Designing a minibinder against a prevent-host-death protein from Cyanobacteriota

Target sequence: MVLGNFGNIYSDELITATELNRQPGRVLDKALERPVTITRNDQAFALLRREEVTSLVKAATQSQAVFEALTVAFSLLLGKEIGVEHPYGWLSVFDADDLQEFIKELSEAFRLIDSSTTAWEMIEALIHEWYESAIAIFSPELAAAFSAETDEIPLTKPSAHSAE

Starting binder: GIILSFDEIIELAEQLVEEADEDFDPMEILEEAINIWKRYGKADEKTYRKLIREVVRLMRRKR

The two are predicted to dock like this:
């Protein structure tokens, strides 16, 4: 059993509404370091930095995206067809080696997540990067460049530094 | 001719991205990277997709 840091969510420190009213600046200073729980009778409230709420919301919405993307990638590896209308149908442009790399990269990024990290922003960027790659691979303009005959006598080297 | 490794091709593509204007056209950069790779590298379909992925990564870091 992995005993993670669920103490932050459950809060080892409870602060009463009376204590909040007496020392509001001190309570806010505590909330800057980690979430606190404010109690009033049988009610409990969480005092969080605004950034932490944003991170929690992103984590909730991105978890489904990771699941769907991995499911599509595995389905394609198993030879299943994915409809062109599927949100992750663009993964079908990749071969098996690419799909395995996608799964590896996304799974590794997902394993590094804790409940409040910027890892979700990294996951979003990772998926978007692969999406941009898929769009480029599917592009007729780039396919034409790939198929075109190459000049046999280059006018200049591609480097920024040309010896004259 | 000269045959460059994939890593060397990516180094040339990185120079393309670094030298590009702030409002560069991503498609023009990708086309030029493909031309470099076809001229100096081992052009095949598997490397084509890998080149595109790496150049896209380079362009995202610049943006």
């Amino acid at each position: 059993m992995v005993l993670g840091n669920f103490g932050n969510i459950y809060s080892d420190e409870l602060i009463t509404a009376t204590e909040l009213n007496r020392q509001p600046g001190r309570v806010l200073d505590k909330a800057l370091e980690r979430p606190v729980t404010i109690t009033r009778n049988d009610q409990a409230f969480a005092l969080l930095r605004r950034e932490e709420v944003t991170s929690l919301v992103k984590a909730a919405t991105q978890s489904q995206a990771v699941f769907e993307a991995l499911t599509v990638a595995f389905s394609l590896l198993l030879g299943k067809e994915i409809g062109v209308e599927h949100p992750y149908g663009w993964l079908s442009v990749f071969d098996a080696d690419d799909l395995q790399e996608f799964i590896k990269e996304l799974s590794e990024a997902f394993r590094l997540i804790d409940s409040s990290t910027t890892a979700w922003e990294m996951i979003e960027a990772l998926i978007h990067e692969w999406y941009e790659s898929a769009i480029a691979i599917f592009s007729p303009e780039l396919a034409a460049a790939f198929s075109a005959e190459t000049d046999e006598i280059p006018l200049t080297k591609p480097s920024a530094h040309s010896a004259e | 001719g000269i045959i460059l490794s994939f890593d060397e091709i990516i180094e040339l593509a990185e120079q393309l991205v670094e030298e590009a204007d702030e409002d560069f056209d991503p498609m023009e950069i990708l086309e030029e990277a493909i031309n470099i790779w076809k001229r100096y590298g081992k052009a095949d379909e598997k490397t084509y997709r890998k080149l595109i992925r790496e150049v896209v990564r380079l362009m995202r870091r610049k943006r």

All structures and outcomes here are computed rather than measured, so every effect on binding is a prediction.

1. How does the starting binder fare with Tyr40Gln, Arg57Tyr and Arg63Tyr? Result: The candidate comes out far behind in the prediction, with no reliable binding pose. Binder Arg57 forms salt bridges with target Glu105 and Glu129, and binder Arg63 with target Glu132, while Tyr40 has no steady contact. Tyrosine cannot supply those positive charges, a plausible cause. The starting binder remains the current lead.

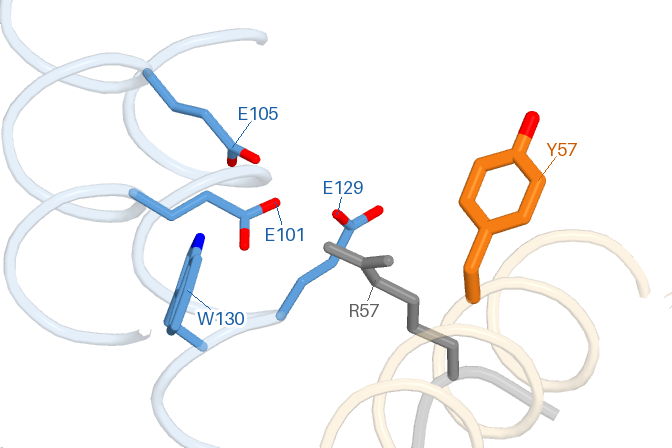
Arg57Tyr beside target Glu105 and Glu129, with the old side chain gray, the new one orange and target residues blue. Only one of the repeated predictions is pictured each time, with dashes for its possible hydrogen bonds; the text goes by what most predictions agree on, which may be fewer bonds.

2. What follows from Gln15Arg, Glu19Asn, Ile34Val and Thr47Ser? Result: The set is predicted to be tolerated, leaving the current lead in place. In binder helix 2, the smaller Val34 keeps target Ala145 and Phe146 but loses Leu142. In helix 1, Arg15 reaches target Ala160 and Asn19 grazes His161; binder Ser47 makes no lasting contact. Small gains and losses may cancel.

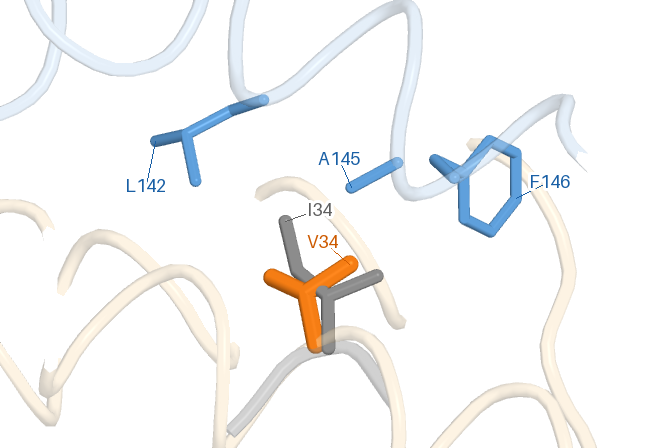
Ile34Val with target Leu142, Ala145 and Phe146.

3. What is the effect of Glu31Leu, Trp37Leu and Asp44Thr? Result: This candidate comes out far ahead in the prediction and becomes the current lead. Binder Glu31 lies against target Leu142, whereas Leu31 rests on both Glu141 and Leu142. Removing a negative charge beside an acidic residue and a hydrophobic one plausibly helps, although no substitution is isolated. Binder Leu37 only brushes target Phe146, where tryptophan packs, and loop position 44 stays peripheral.

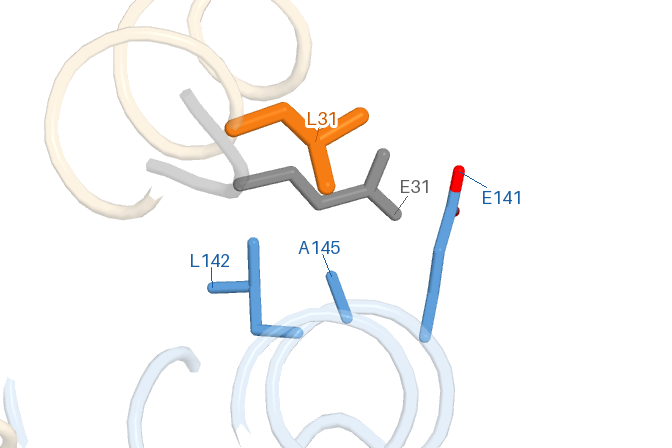
Glu31Leu with target Glu141, Leu142 and Ala145.

4. How do Met27Tyr, Lys38Tyr, Glu45Ile and Arg49Met fare? Result: Together they are predicted to be severely damaging, and no dependable pose emerges. Binder Lys38 hydrogen-bonds to the target backbone at Ala145, Phe146 and Ala148, as binder Arg49 does at target Val93. Losing these charged donors may matter, as may enlarging binder Met27 against target Glu141 and Leu142. Binder Glu45 has little contact to lose.

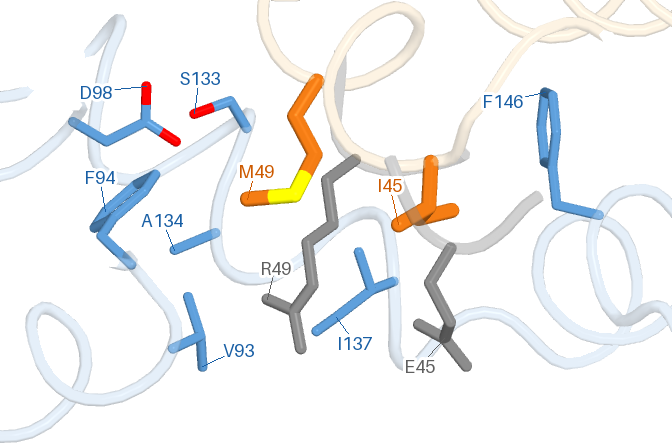
Arg49Met and Glu45Ile with target Val93, Ile137 and Phe146.

5. What happens with Lys38Asn, Arg49Glu and Arg63Tyr? Result: The candidate falls far behind in the prediction and cannot be placed confidently. Asparagine may be too short for the hydrogen bonds that binder Lys38 makes. Binder Glu49 brings negative charge toward an acidic surface, and Tyr63 cannot keep the salt bridge to target Glu132. Any of these could contribute.

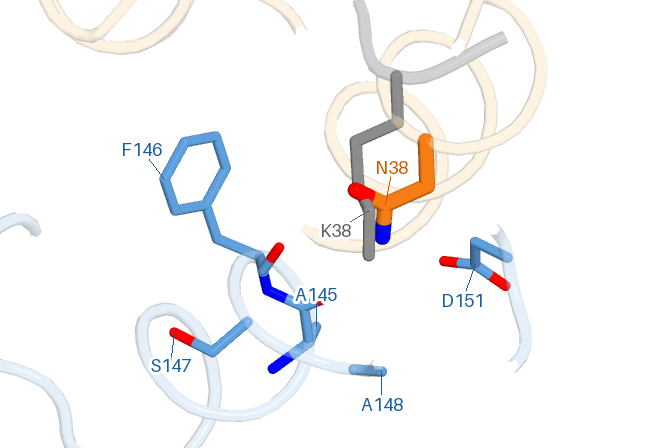
Lys38Asn laid onto the earlier design's pose, near target Ala145, Phe146 and Ala148.

6. Where do Leu31Phe, Ile34Leu, Leu37Pro and Tyr48Ile leave the design? Result: It lands far behind in the prediction, without a trustworthy pose. In the current lead, binder Leu31, Ile34 and Tyr48 together cover target Leu142 and Phe146, and Tyr48 hydrogen-bonds to the backbone of target Ala143. Reshaping this cluster may spoil its fit, while proline at 37 could distort binder helix 2.

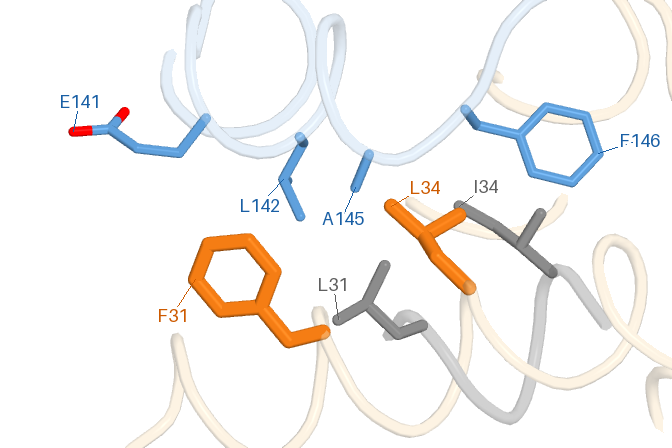
Leu31Phe and Ile34Leu with target Glu141, Leu142 and Phe146.

7. What comes of Leu30Phe, Ile34Val, Glu45Pro and Arg63Gln? Result: The combination is predicted to be advantageous and becomes the current lead. Binder Phe30 keeps leucine's contact with target Leu142 and adds Ala136, while Val34 withdraws from Leu142 but keeps Phe146. The larger ring and smaller neighbor may complement each other. Binder Tyr48 moves its hydrogen bond from target Ala143 to Ile137, and Pro45 remains marginal. Binder Gln63 gives up the salt bridge to target Glu132, which therefore seems dispensable.

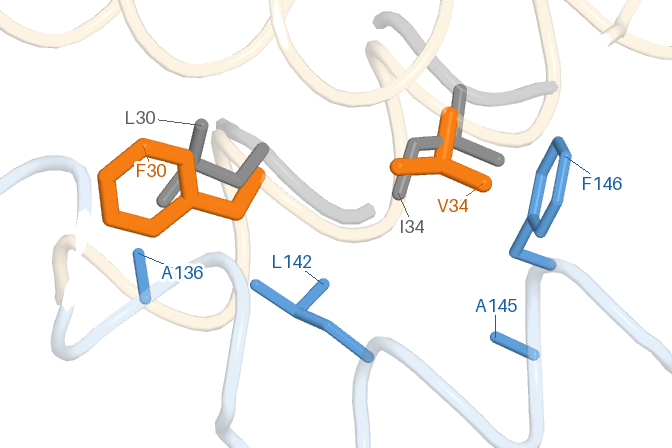
Ile34Val and Leu30Phe with target Ala136, Leu142 and Phe146.

8. How does the design respond to Lys38Met, Tyr48Phe, Arg53Ile and Val56Ile? Result: These substitutions are predicted to be highly damaging, and the pose shifts. Binder Met38 and Phe48 still touch target Phe146 but lack the groups that hydrogen-bond to the target backbone. Binder Ile53 keeps target Trp130 but loses arginine's salt bridges to Glu101 and Glu105. Position 56 keeps its partners, so lost polar interactions are the likelier explanation.

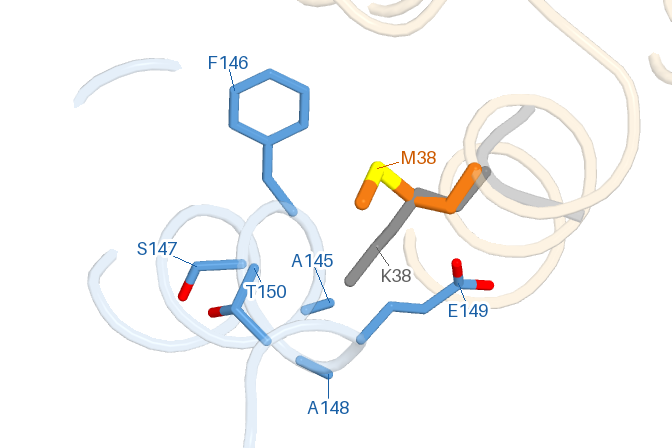
Lys38Met with target Ala145, Phe146, Ala148 and Thr150.

9. What do Leu31Ala, Lys46Leu and Arg49Glu do? Result: They put the candidate far behind in the prediction, with no reliable pose. In the current lead, binder Lys46 pairs with target Asp95 and Asp97, and binder Arg49 with Asp95 and Asp98. Removing one charge and reversing the other probably turns attraction into repulsion, while binder Ala31 offers less surface to target Leu142.

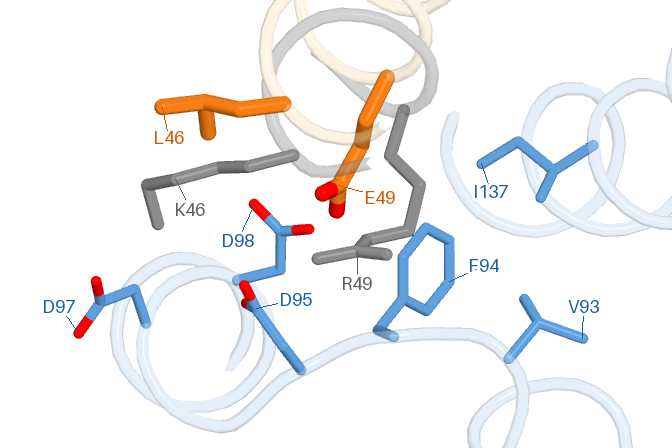
Arg49Glu and Lys46Leu laid onto the earlier design's pose, near target Asp95, Asp97 and Asp98.

10. How does a candidate with Ile3Val, Leu31Ala and Arg53Gln compare? Result: It comes out behind in the prediction. Binder Ala31 loses target Glu141 and scarcely reaches Leu142. Binder Gln53 still lies against target Trp130 and Ser133, but loses Phe94 and the salt bridges to Glu101 and Glu105. Either loss could account for the decline; binder position 3 has no steady contact.

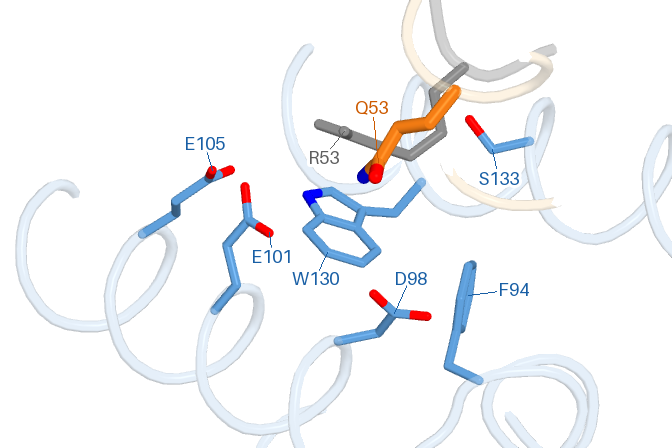
Arg53Gln with target Phe94, Glu101, Glu105 and Trp130.

11. What is the outcome of Val34Leu, Lys38His and Arg49Lys? Result: The set is predicted to be strongly damaging. Binder Leu34 adds contact with target Ala145, but His38 retains a backbone hydrogen bond only to target Phe146. Binder Lys49 bonds to the backbone of target Val93 instead of pairing with Asp95 and Asp98. This suggests that reach and geometry matter as well as charge.

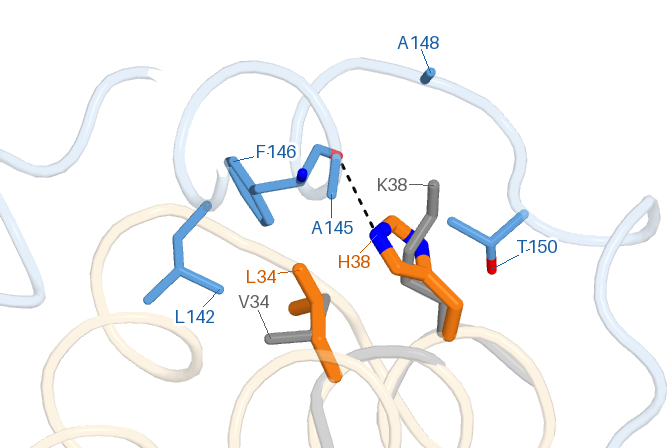
Lys38His and Val34Leu near target Ala145, Phe146 and Ala148, with the old binder laid onto the new pose.

12. What happens with Ile3Arg, Glu19Asn, Ile29Val and Lys46Ser? Result: The candidate comes out about level in the prediction and is not carried forward. Binder positions 3, 19 and 29 have no steady target contact before or after. Binder Ser46 gives up lysine's salt bridges to target Asp95 and Asp97, suggesting that these add little.

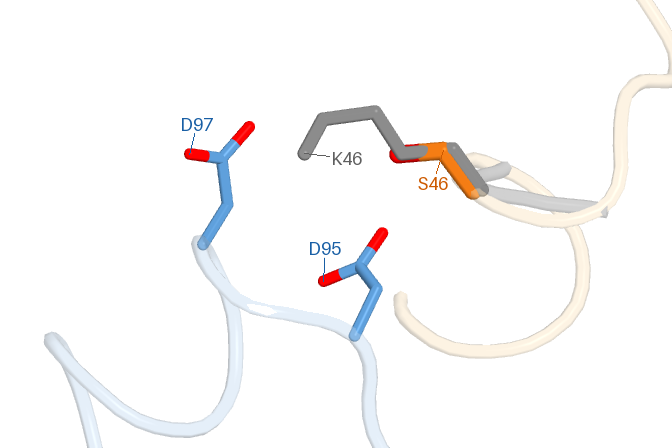
Lys46Ser with target Asp95 and Asp97.

13. How do Leu31Ser, Pro45Arg and Ile52Asn fare? Result: They are predicted to be very damaging, leaving the pose uncertain. Ile52, in binder helix 3, sits against target Ser133, Ala136 and Ile137, and binder Leu31 against target Glu141 and Leu142. Small polar replacements probably cover these partly hydrophobic surfaces poorly. Binder Pro45 only skims target Phe146, so its contacts explain little.

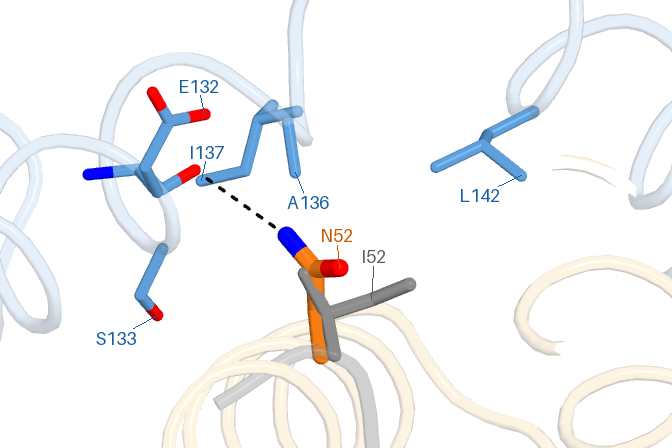
Ile52Asn with target Ser133, Ala136 and Ile137.

14. What follows from Phe30Met, Lys42Met and Arg49His? Result: The prediction puts this candidate far behind. Binder Met30 keeps target Ala136 and Leu142, and loop position 42 stays uninvolved. Binder His49 still meets target Ile137, but a hydrogen bond to Asp98 replaces the salt bridges to Asp95 and Asp98. That exchange is a likely cost, which new contacts with target Glu152, Leu155 and Lys157 do not appear to offset.

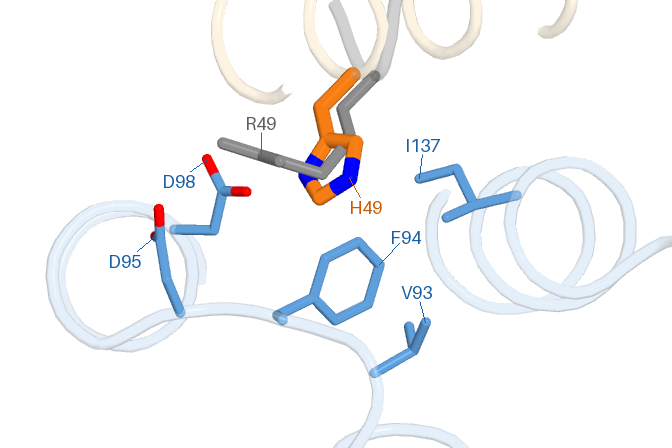
Arg49His with target Asp95, Asp98 and Ile137.

15. What is the effect of Lys38Leu, Arg53His, Val56Tyr and Arg60Gln? Result: The combination is predicted to be severely damaging, with no dependable placement. It removes the hydrogen-bonding amine of binder Lys38, along with the charges that pair Arg53 with target Glu101 and Glu105, and Arg60 with target Glu129 and Glu132. Tyrosine may also crowd the site where binder Val56 meets target Glu129, Glu132 and Ser133.

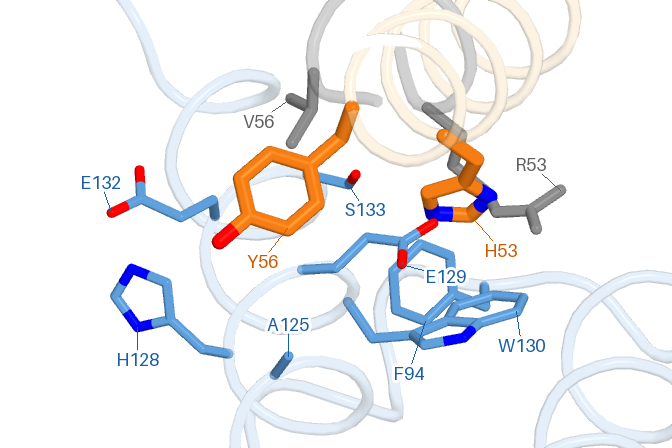
Arg53His and Val56Tyr with target Glu129, Trp130, Glu132 and Ser133.

16. Where do Leu31Val, Lys42Tyr and Ile52Leu leave the design? Result: It ends far behind in the prediction, lacking a reliable pose. Binder positions 31 and 52 stay hydrophobic, and Lys42 has no steady contact to lose, so the contacts do not readily explain so large a drop. Side-chain shape may matter against target Leu142 and Ile137.

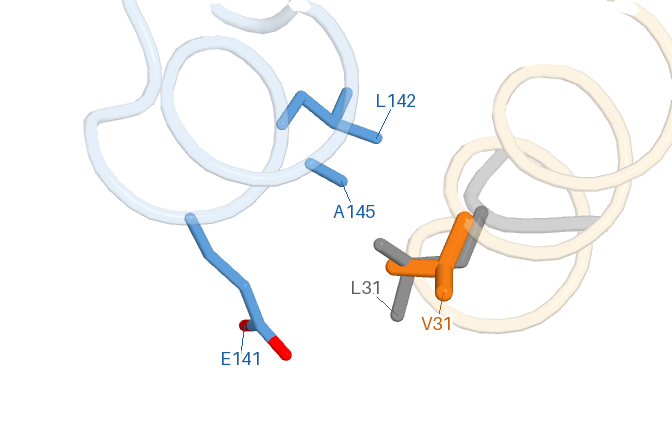
Leu31Val laid onto the earlier design's pose, near target Glu141 and Leu142.

17. What comes of Arg39Tyr, Arg49Phe, Val56Pro and Arg57Gln? Result: These substitutions are predicted to be highly damaging, and no convincing pose emerges. Neutral side chains cannot keep the salt bridges from binder Arg49 to target Asp95 and Asp98, or from binder Arg57 to target Glu105 and Glu129. Proline may also disrupt binder helix 3. Binder Arg39 only grazes target Glu152.

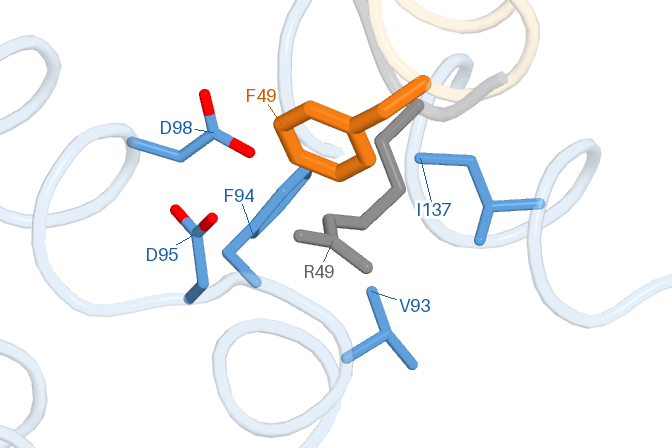
Arg49Phe laid onto the earlier design's pose, near target Asp95, Asp98 and Ile137.

18. How does a candidate with Val34Leu, Lys42Ala, Thr44Ala and Arg57Ala compare? Result: It comes out far behind in the prediction. Binder Ala57 loses the salt bridges to target Glu105 and Glu129, a plausible cause. Binder Leu34 gains target Ala145 while Leu31 loses target Glu141, so altered packing may contribute too. Binder loop positions 42 and 44 have little contact to give up.

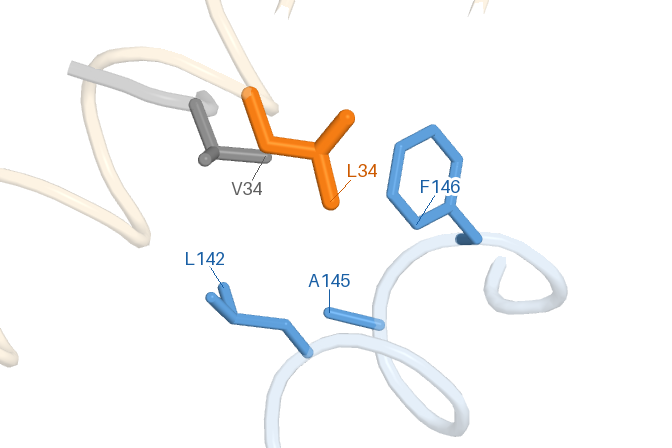
Val34Leu with target Leu142, Ala145 and Phe146.

The best design overall is candidate 7, far ahead of the starting binder in the prediction. It carries Leu30Phe, Glu31Leu, Ile34Val, Trp37Leu, Asp44Thr, Glu45Pro and Arg63Gln.

Final binder: GIILSFDEIIELAEQLVEEADEDFDPMEIFLEAVNILKRYGKATPKTYRKLIREVVRLMRRKQ

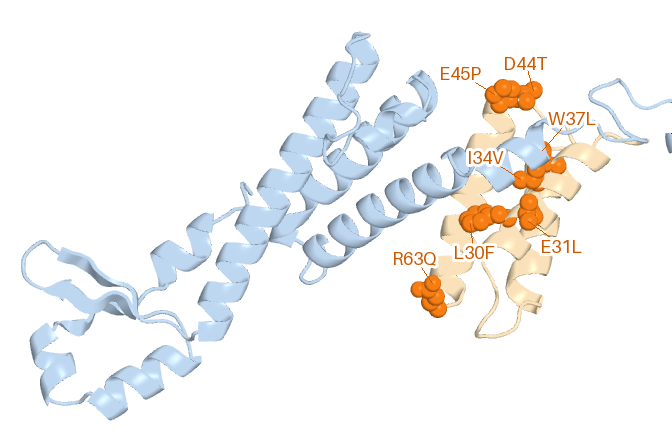
The final complex, with the target pale blue, the binder pale orange and side chains that differ from the start as orange spheres.

Against this target, the predictions favor a fitted hydrophobic surface over target Ala136, Ile137, Leu142 and Phe146, supplied by binder Met27, Phe30, Leu31, Val34, Tyr48 and Ile52. They also favor lysine at binder position 38, whose long side chain delivers hydrogen bonds to the target backbone around Phe146. Along binder helix 3, they favor arginines at 49, 53, 57 and 60, facing target Asp95, Asp98, Glu101, Glu105, Glu129 and Glu132, with a compact valine at binder position 56. The charges at binder positions 46 and 63 appear less important.

The predictions disfavor shortening, neutralizing or reversing the central positive side chains, placing small or polar residues at binder positions 31 and 52, and putting proline at 37 or 56, although Pro45 near the start of helix 3 is accommodated. Even conservative exchanges appear in candidates that fall far behind. Because every candidate combines several substitutions, these preferences for individual positions remain inferences.